Interviewer: The target is the C-type lectin domain of the secretory phospholipase A2 receptor from Pongo abelii.

Target sequence: YQDAEYLFHTFASEWLNFEFVCSWLHSDLLTIHSAHEQEFIHSKIKALSKYGASWWIGLQEERANDEFRWRDGTPVIYQNWDTGRERPVNNQSQRCGFISSITGLWGSEECSVSMPSICK

Starting minibinder: MTYAETIRALKEQYEIVRRDLSDSAAYDRLEELLKEAIRDTDNPDFKEVLAEFLARVRKLRRENQ

Predicted structure:
């Protein structure tokens, strides 16, 4: 968090493309491990909200209706899910996690949807 | 082309480069795609990402010649 560098990408693309883009920059899609990190990220994307209301972060279901995990392998201990954005039952497609620039709360969406993103 | 289409095209050509790190023609095609994408985008953040990738590709090329 305090020693991490963050890259905010204002162009929209699918989640998997950003996994590749972040690797070009010697980084990973964002992980969030504390309320202080969450507040920092939210304040930054709030200022960038004209580029998108939803921003991809490094959360992905391994399989449809499976547990979300950080893609860099770190455990998901801190969470900030929007309570109205629970994982859908009987979903057949893999979903990815995003953070709202409006509320700062996390949601999930089909990974092929285009959103701006954050590398860490 | 969209950002997604551009990134997919770059990924495909980069994978070709990764199969044979001494294939000069594969590097030429990847660098040409990157230069075209840099020229064609109006988004300064995307331009900067592409410039960094181009620098990485050129470094990789030098290391394998």
């Amino acid at each position: 968090y305090q020693d991490a560098e963050y890259l905010f990408h204002t162009f929209a693309s699918e989640w998997l493309n950003f996994e590749f883009v972040c690797s070009w920059l010697h980084s990973d899609l964002l992980t969030i491990h504390s309320a202080h990190e969450q507040e920092f990220i939210h304040s930054k994307i709030k200022a960038l909200s004209k580029y998108g209301a939803s921003w991809w972060i490094g959360l992905q279901e391994e399989r449809a209706n499976d547990e979300f995990r950080w893609r860099d392998g770190t455990p998901v201990i801190y969470q900030n899910w929007d309570t109205g954005r629970e994982r859908p039952v009987n979903n057949q497609s893999q979903r990815c996690g995003f953070i709202s620039s409006i509320t700062g709360l996390w949601g999930s969406e089909e990974c092929s949807v285009s959103m701006p993103s954050i590398c860490k | 082309m969209t950002y997604a289409e551009t990134i997919r095209a770059l990924k495909e050509q980069y994978e070709i480069v990764r199969r044979d790190l001494s294939d000069s023609a594969a590097y030429d095609r990847l660098e040409e795609l990157l230069k075209e994408a840099i020229r064609d985008t109006d988004n300064p953040d995307f331009k900067e990402v592409l410039a960094e990738f181009l620098a990485r590709v050129r470094k990789l090329r030098r290391e394998n010649q």

Designer: All structures and effects here are model predictions, untested by experiment.

Interviewer: In the binder, Ile7 touches target Asn17 and Val21, Asn43 hydrogen-bonds to target Thr10, Phe53 meets target Phe20 and Trp24, and Arg56 meets target Trp24 and His26. Can I order p.Ile7Leu, p.Asn43Gln, p.Phe53Leu and p.Arg56Ala together without losing binding?

Designer: No, predicted binding drops. The binder shifts, bringing Leu7 to target Leu16 and Phe20, and Gln43 to target Glu14 and Ser114. Leu53 keeps its partners, while Ala56 has no stable contact. Shortening two side chains may loosen helix 3.

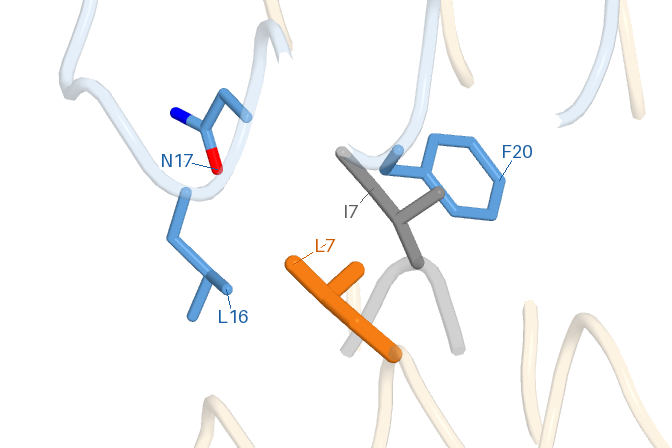
p.Ile7Leu near target Leu16, Asn17 and Phe20, with the old binder overlaid on the new pose (old side chain gray, new orange, target blue). These views use one predicted model apiece and draw its polar contacts as dashes; some don't hold up in repeat predictions, and the text doesn't count them.

Interviewer: Binder Ala4 contacts target Ser13 and Asn17, and Val49 rests against target Phe11 and Trp24. Describe the consequence of p.Ala4Leu with p.Val49His.

Designer: Decline, and a large one is predicted. No reliable binding arrangement emerges. Leucine may crowd a polar site, or histidine may suit the hydrophobic patch poorly.

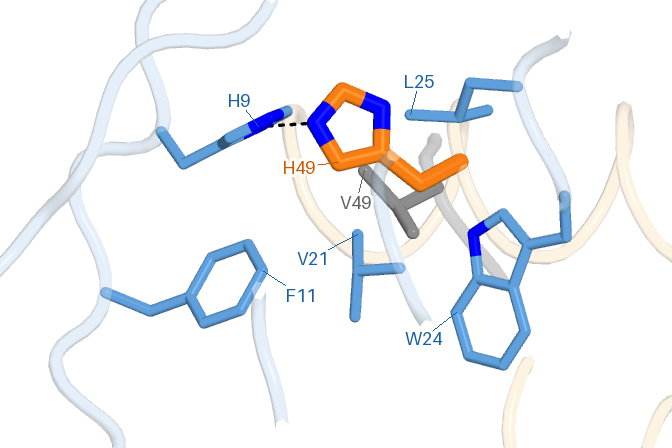
p.Val49His near target Phe11, Val21, Trp24 and Leu25.

Interviewer: On binder helix 3, Asp45 hydrogen-bonds to target Thr10, and Phe46 lies against target Phe11. With p.Asp45Met and p.Phe46Tyr, is binding stronger or weaker?

Designer: Much weaker in the prediction, with the binder's placement uncertain. Methionine lacks aspartate's hydrogen-bonding oxygens, and tyrosine adds a hydroxyl to a nonpolar contact. Either could be responsible.

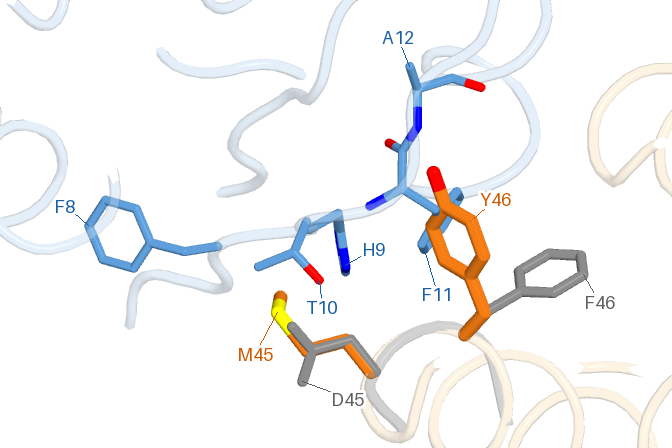
p.Asp45Met and p.Phe46Tyr overlaid on the earlier pose, near target Thr10 and Phe11.

Interviewer: Binder Tyr14 touches target Phe20, and Glu52 touches target Leu25. Evaluate p.Tyr14Arg with p.Glu52Ile against the working design.

Designer: This candidate is expected to underperform. Arg14 reaches target Phe20 and Trp24, and Ile52 still meets target Leu25, so the contacts don't explain the loss.

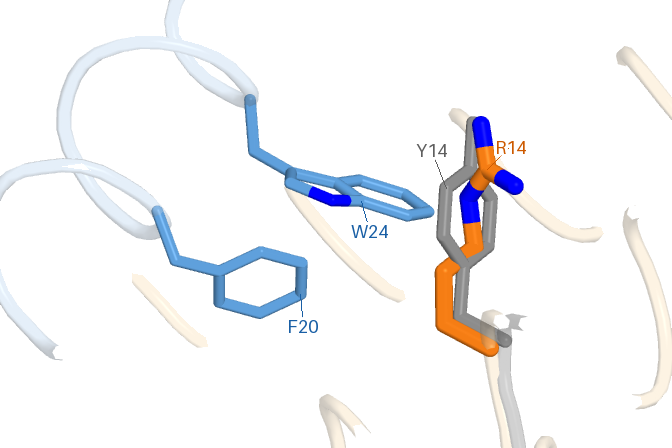
p.Tyr14Arg beside target Phe20 and Trp24.

Interviewer: Binder Lys11 leans on target Phe20, while Arg56 touches target Trp24 and His26 and hydrogen-bonds to the tryptophan's backbone. Do p.Lys11Arg and p.Arg56Lys improve binding?

Designer: No, predicted binding is on a par, so neither is kept. Arg11 adds contact with target Leu16 and a hydrogen bond to target Asn17. Lys56 keeps the packing but loses the backbone bond. These charge-preserving swaps may offset each other, or both may matter little.

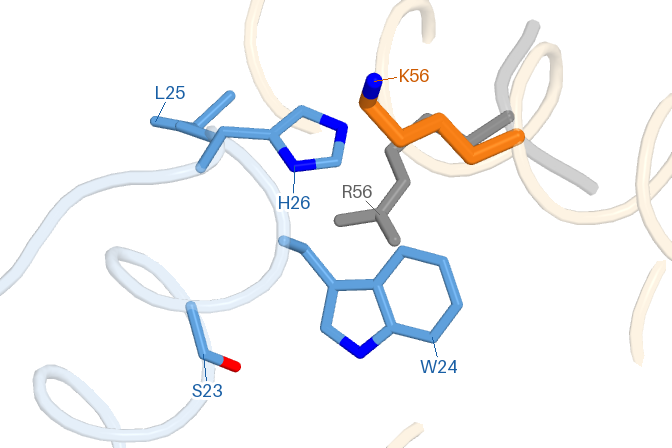
p.Arg56Lys beside target Trp24 and His26.

Interviewer: Binder Arg8 forms a salt bridge with target Glu14, while Ile7, Phe46 and Arg56 touch target Val21, Phe11 and Trp24, respectively. If the working design acquires p.Ile7Tyr, p.Arg8Gln, p.Phe46Asp and p.Arg56Leu, which way does binding move?

Designer: Sharply downward, the prediction says, leaving no dependable pose. Losing the salt bridge and putting a charge against target Phe11 are both plausible causes.

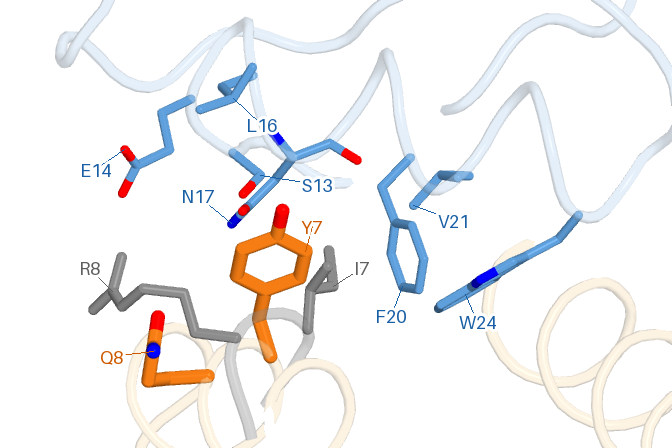
p.Ile7Tyr and p.Arg8Gln overlaid on the earlier pose, near target Glu14, Asn17 and Val21.

Interviewer: Binder Tyr14, Phe46, Glu52 and Phe53 together cover target Phe11, Phe20, Trp24 and Leu25. Can I order p.Tyr14Phe, p.Phe46Trp, p.Glu52Asp and p.Phe53His without worry?

Designer: No, binding is expected to fall steeply, and the binder cannot be placed with confidence. Histidine may be too polar for this patch, or tryptophan too bulky.

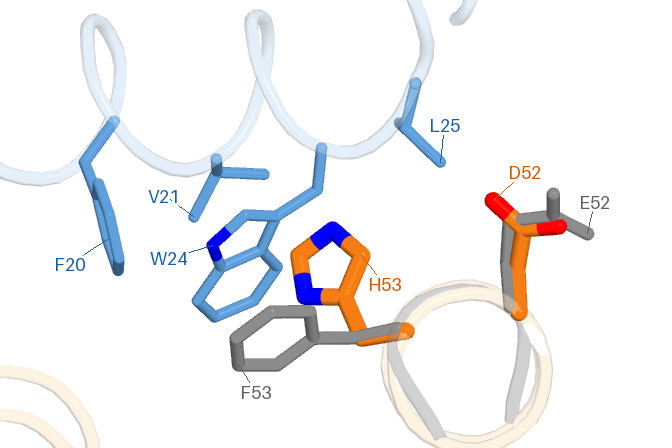
p.Phe53His and p.Glu52Asp overlaid on the earlier pose, near target Phe20, Trp24 and Leu25.

Interviewer: Binder Tyr3 touches target Phe11, Ile7 touches target Asn17 and Val21, and Arg8 and Asp45 pair with target Glu14 and Thr10. What verdict describes p.Tyr3Gln, p.Ile7Leu, p.Arg8His and p.Asp45Gln?

Designer: Decline, predicted to be large. Gln3 retains target Phe11, Leu7 adds target Phe11 and Trp24, and Gln45 bonds to the backbone of target Phe8. His8 only grazes target Glu14, so the lost salt bridge may outweigh the added packing.

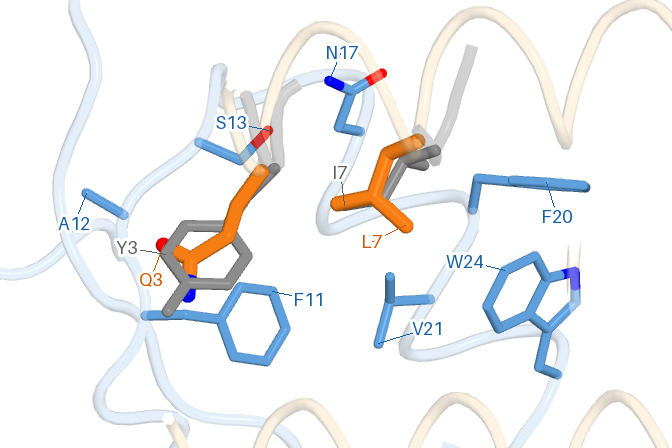
p.Ile7Leu and p.Tyr3Gln near target Phe11, Asn17, Val21 and Trp24.

Interviewer: Binder Asn43, in a loop, bonds to target Thr10, and Val49 meets target Phe11 and Trp24. Stronger or weaker with p.Asn43Tyr and p.Val49Met?

Designer: Weaker, as modelled. Tyr43 keeps the hydrogen bond and adds packing against target Thr10 and Phe11, while Met49 trades target Phe11 for Val21. These contacts offer no clear reason for the decline.

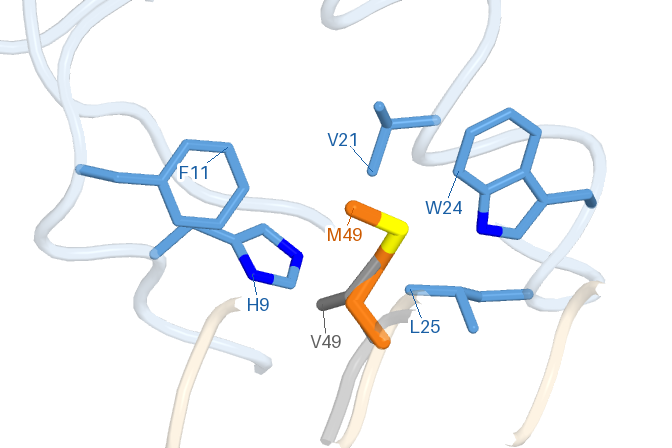
p.Val49Met near target Phe11, Val21 and Trp24.

Interviewer: Binder Arg8 pairs with target Glu14, and Phe46 with target Phe11. How does a candidate with p.Arg8Tyr and p.Phe46Tyr compare with the working design?

Designer: It is predicted to underperform badly, with no settled pose. Tyrosine cannot replace arginine's charge, and the hydroxyl at position 46 is again a suspect, though never tested alone.

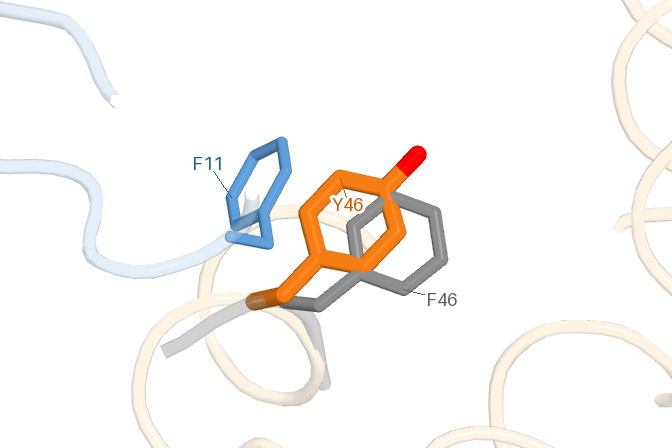
p.Phe46Tyr overlaid on the earlier pose, beside target Phe11.

Interviewer: Binder Tyr3 and Arg8 contact target Phe11 and Glu14, while Glu52 and Arg56 cover target Trp24 through His26. Is binding improved by p.Tyr3Arg, p.Arg8Pro, p.Glu52Arg and p.Arg56Phe?

Designer: No, computed binding declines greatly, and no trustworthy complex emerges. Proline removes the charge needed for the salt bridge and may distort helix 1, although the other mutations could contribute.

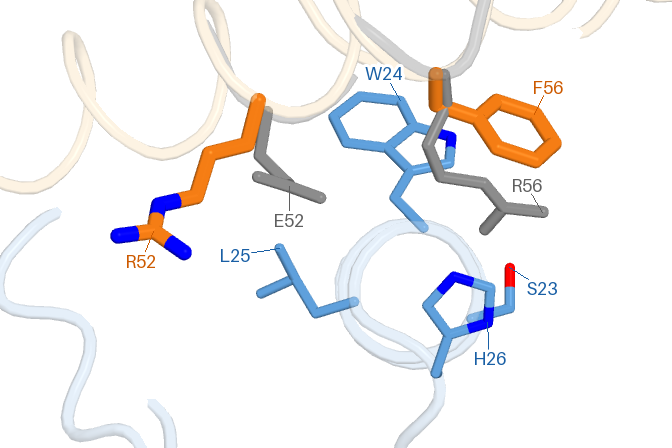
p.Arg56Phe and p.Glu52Arg overlaid on the earlier pose, near target Trp24, Leu25 and His26.

Interviewer: Binder Arg8, Lys11, Asp45 and Phe46 meet target Glu14, Phe20, Thr10 and Phe11, respectively. Suppose the working design takes p.Arg8Glu, p.Lys11Tyr, p.Asp45Ala and p.Phe46Trp. Where does binding go?

Designer: Far downward, by prediction, with the pose unresolved. Glu8 may repel target Glu14, and alanine has no side-chain hydrogen bond to offer target Thr10.

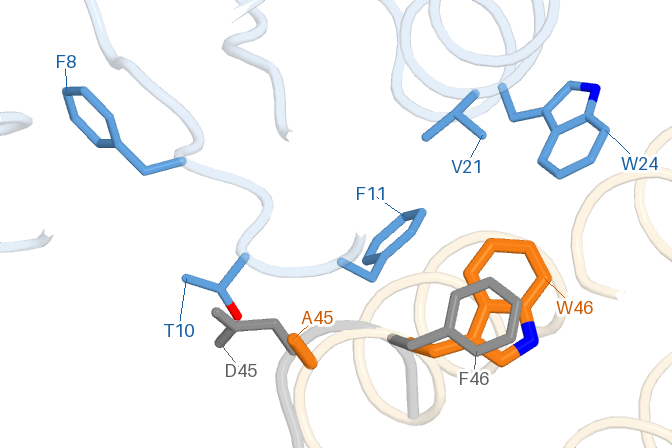
p.Asp45Ala and p.Phe46Trp near target Thr10 and Phe11.

Interviewer: Binder Asp45 bonds to target Thr10, and Phe53 sits against target Phe20 and Trp24. Can I order p.Asp45Gln with p.Phe53Tyr and expect to keep binding?

Designer: No, a large drop is predicted. Yet Gln45 bonds to target Thr10 and the backbones of target Phe8 and Thr10, and Tyr53 keeps both aromatic partners. The contacts leave this unexplained, though burying a hydroxyl or losing aspartate's charge might be costly.

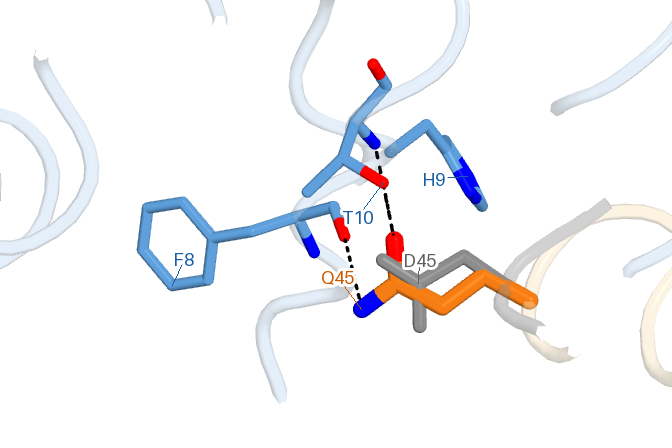
p.Asp45Gln beside target Phe8, His9 and Thr10.

Interviewer: Binder Lys11 touches target Phe20, Asp45 bonds to target Thr10, and Phe46 and Val49 share target Phe11. Sum up p.Lys11Leu, p.Asp45Met, p.Phe46Val and p.Val49Glu.

Designer: Decline, severe in the model, with no convincing placement. Shrinking Phe46 while adding a nearby charge probably undermines the hydrophobic face of helix 3.

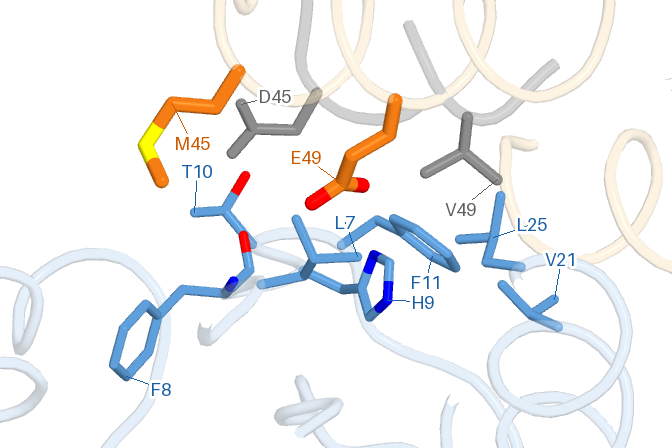
p.Val49Glu and p.Asp45Met near target Thr10, Phe11, Val21 and Leu25.

Interviewer: Binder Phe46 rests on target Phe11, and Glu52 on target Leu25. Pick a word for p.Phe46Asp with p.Glu52Asn: stronger or weaker?

Designer: Weaker, by a wide predicted margin, and the pose is uncertain. Replacing an aromatic ring with a short, charged group beside target Phe11 seems the likelier cause.

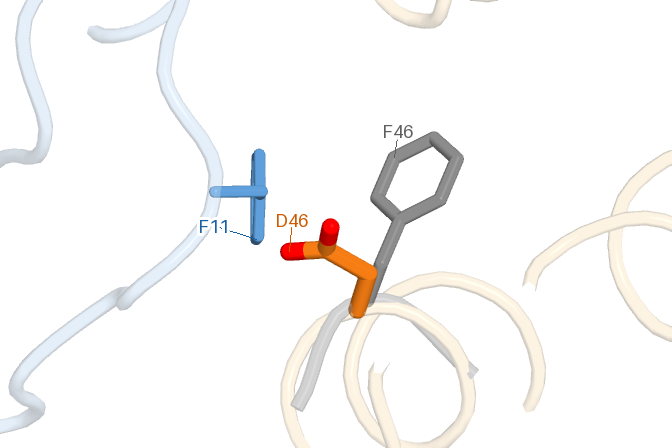
p.Phe46Asp overlaid on the earlier pose, beside target Phe11.

Interviewer: Binder Ala4 touches target Ser13 and makes a backbone hydrogen bond to target Asn17, while Tyr14 touches target Phe20. Evaluate p.Ala4Asn with p.Tyr14Lys.

Designer: This candidate is predicted to outperform by far, and it becomes the working design. Asn4 hydrogen-bonds to target Ser13, Asn17 and Ser114 and to the backbone of target Glu14. Lys14 lies against target Phe20 and Trp24. Elsewhere, Ile7 gains target Phe20 and Phe53 gains target Val21 and Leu25, while Val49 loses its packing and Arg56 its backbone bond.

An amide both donates and accepts hydrogen bonds, which plausibly suits this polar site, and lysine's long chain can lie along aromatic rings. The two contributions cannot be separated.

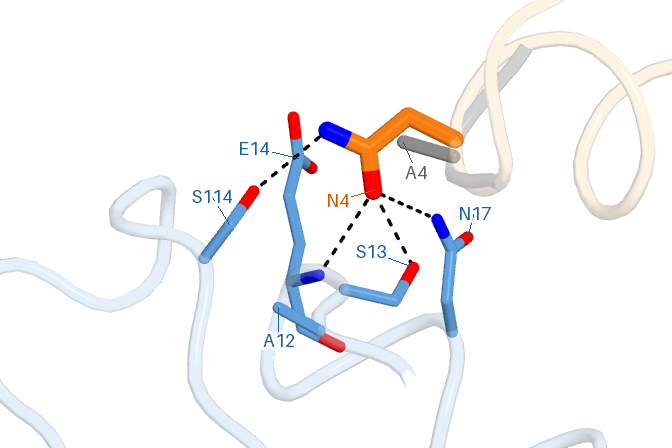
p.Ala4Asn among target Ser13, Glu14, Asn17 and Ser114.

Interviewer: Binder Ile7 now touches target Asn17, Phe20 and Val21, and Lys14 meets target Phe20 and Trp24. Arg8 and Phe46 retain target Glu14 and Phe11. Do p.Ile7Arg, p.Arg8Leu, p.Lys14Arg and p.Phe46Lys improve on this working design?

Designer: No, predicted binding declines heavily, without a reliable pose. Two hydrophobic contact residues become charged and the salt-bridging arginine is gone, any of which could disrupt the interface.

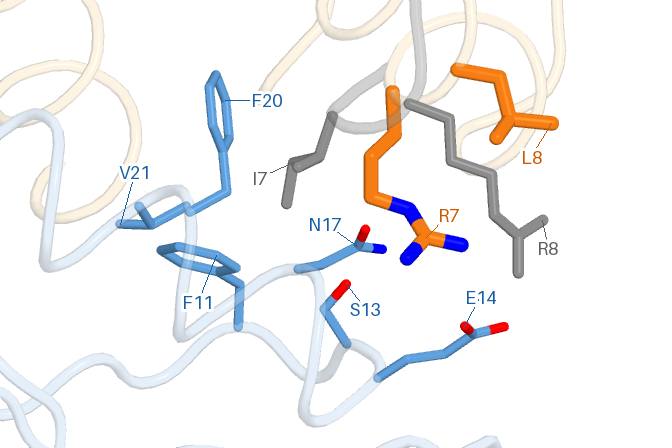
p.Ile7Arg and p.Arg8Leu overlaid on the earlier pose, near target Glu14, Asn17, Phe20 and Val21.

Interviewer: Binder Phe46 meets target Phe11, while Arg56 now touches target Leu25 and bonds to target His26. Which direction would p.Phe46Met with p.Arg56Tyr take binding?

Designer: Downward, the model suggests. Met46 touches target Phe11, Asn17 and Val21, but Tyr56 only brushes target Trp24. The binder shifts, and Asn4 loses its bonds to target Ser13 and Glu14. Mutations on helix 3 may thus weaken a network on helix 1.

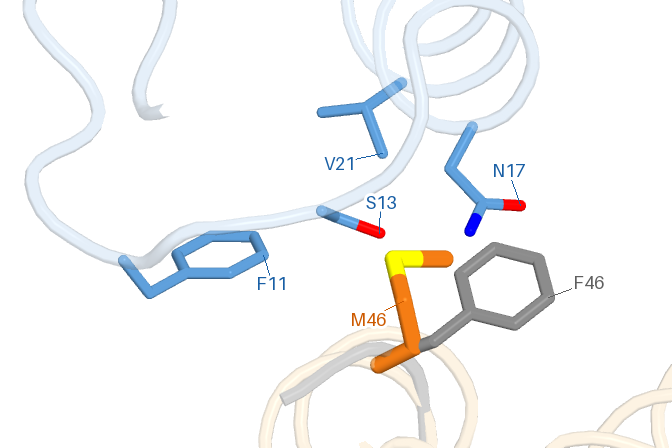
p.Phe46Met near target Phe11, Asn17 and Val21, with the old binder overlaid on the new pose.

Interviewer: Binder Ile7 contacts target Asn17, Phe20 and Val21, while Val49 only skims target His9, Phe11, Val21 and Leu25. Glu52 and Arg56 meet target Leu25, and Arg56 also bonds to target His26. Can I order p.Ile7Leu, p.Val49Leu, p.Glu52Thr and p.Arg56Lys without losing binding?

Designer: Yes, binding is predicted to improve, and all four are carried forward. Leu7 contacts target Phe11, Asn17 and Val21, Leu49 settles against target Phe11, Val21 and Leu25, and binder Leu10 gains target Phe20. Thr52 and Lys56 make only faint contact. Leucine may fill space that Val49 leaves open, with a branched, nonpolar shape that histidine, glutamate and methionine lack. Still, no mutation is isolated, and p.Ile7Leu also appears in two losing candidates.

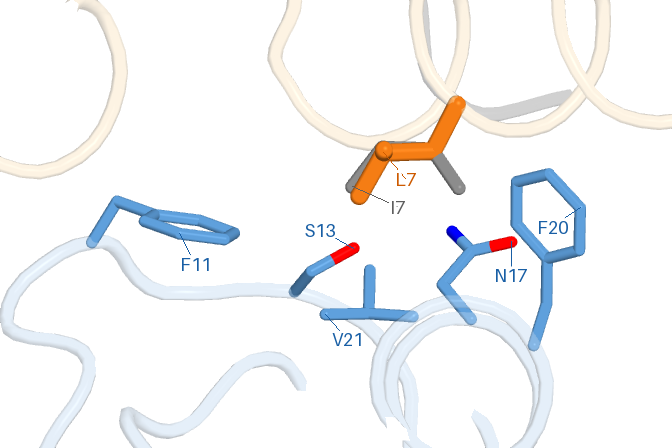
p.Ile7Leu near target Phe11, Asn17, Phe20 and Val21.

Interviewer: Which design is best overall?

Designer: This last one, which combines p.Ala4Asn, p.Ile7Leu, p.Tyr14Lys, p.Val49Leu, p.Glu52Thr and p.Arg56Lys. Its interface is confidently modelled, and it is predicted to bind far better than the starting design.

Final sequence: MTYNETLRALKEQKEIVRRDLSDSAAYDRLEELLKEAIRDTDNPDFKELLATFLAKVRKLRRENQ

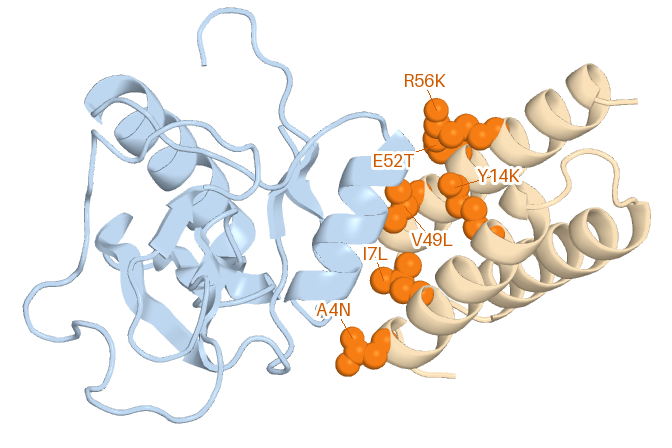
The final complex, with the target pale blue, the binder pale orange and side chains that differ from the start as orange spheres.

Interviewer: What does this target want from a binder?

Designer: The predictions favor hydrophobic cover for target Phe11, Phe20, Val21, Trp24 and Leu25. Binder helix 3 supplies aromatic rings at 46 and 53, leucine at 49 and valine at 57. Helix 1 adds Tyr3, Leu7 and Leu10, with Lys11 and Lys14 lying along the target's rings.

Around that patch they favor matched polar groups: Asn4 for target Ser13, Asn17 and Ser114, a positive Arg8 for target Glu14, and Asp45 for target Thr10. Binder positions 52 and 56 end up peripheral and accept threonine and lysine.

They disfavor charges at binder positions 7, 46 and 49, and proline within helix 1. Every candidate that replaces Arg8, Asp45, Phe46 or Phe53 fares worse, even with a similar side chain. Those mutations always come with others, so individual blame is uncertain, but the predictions favor keeping all four residues, even when a replacement offers extra contacts.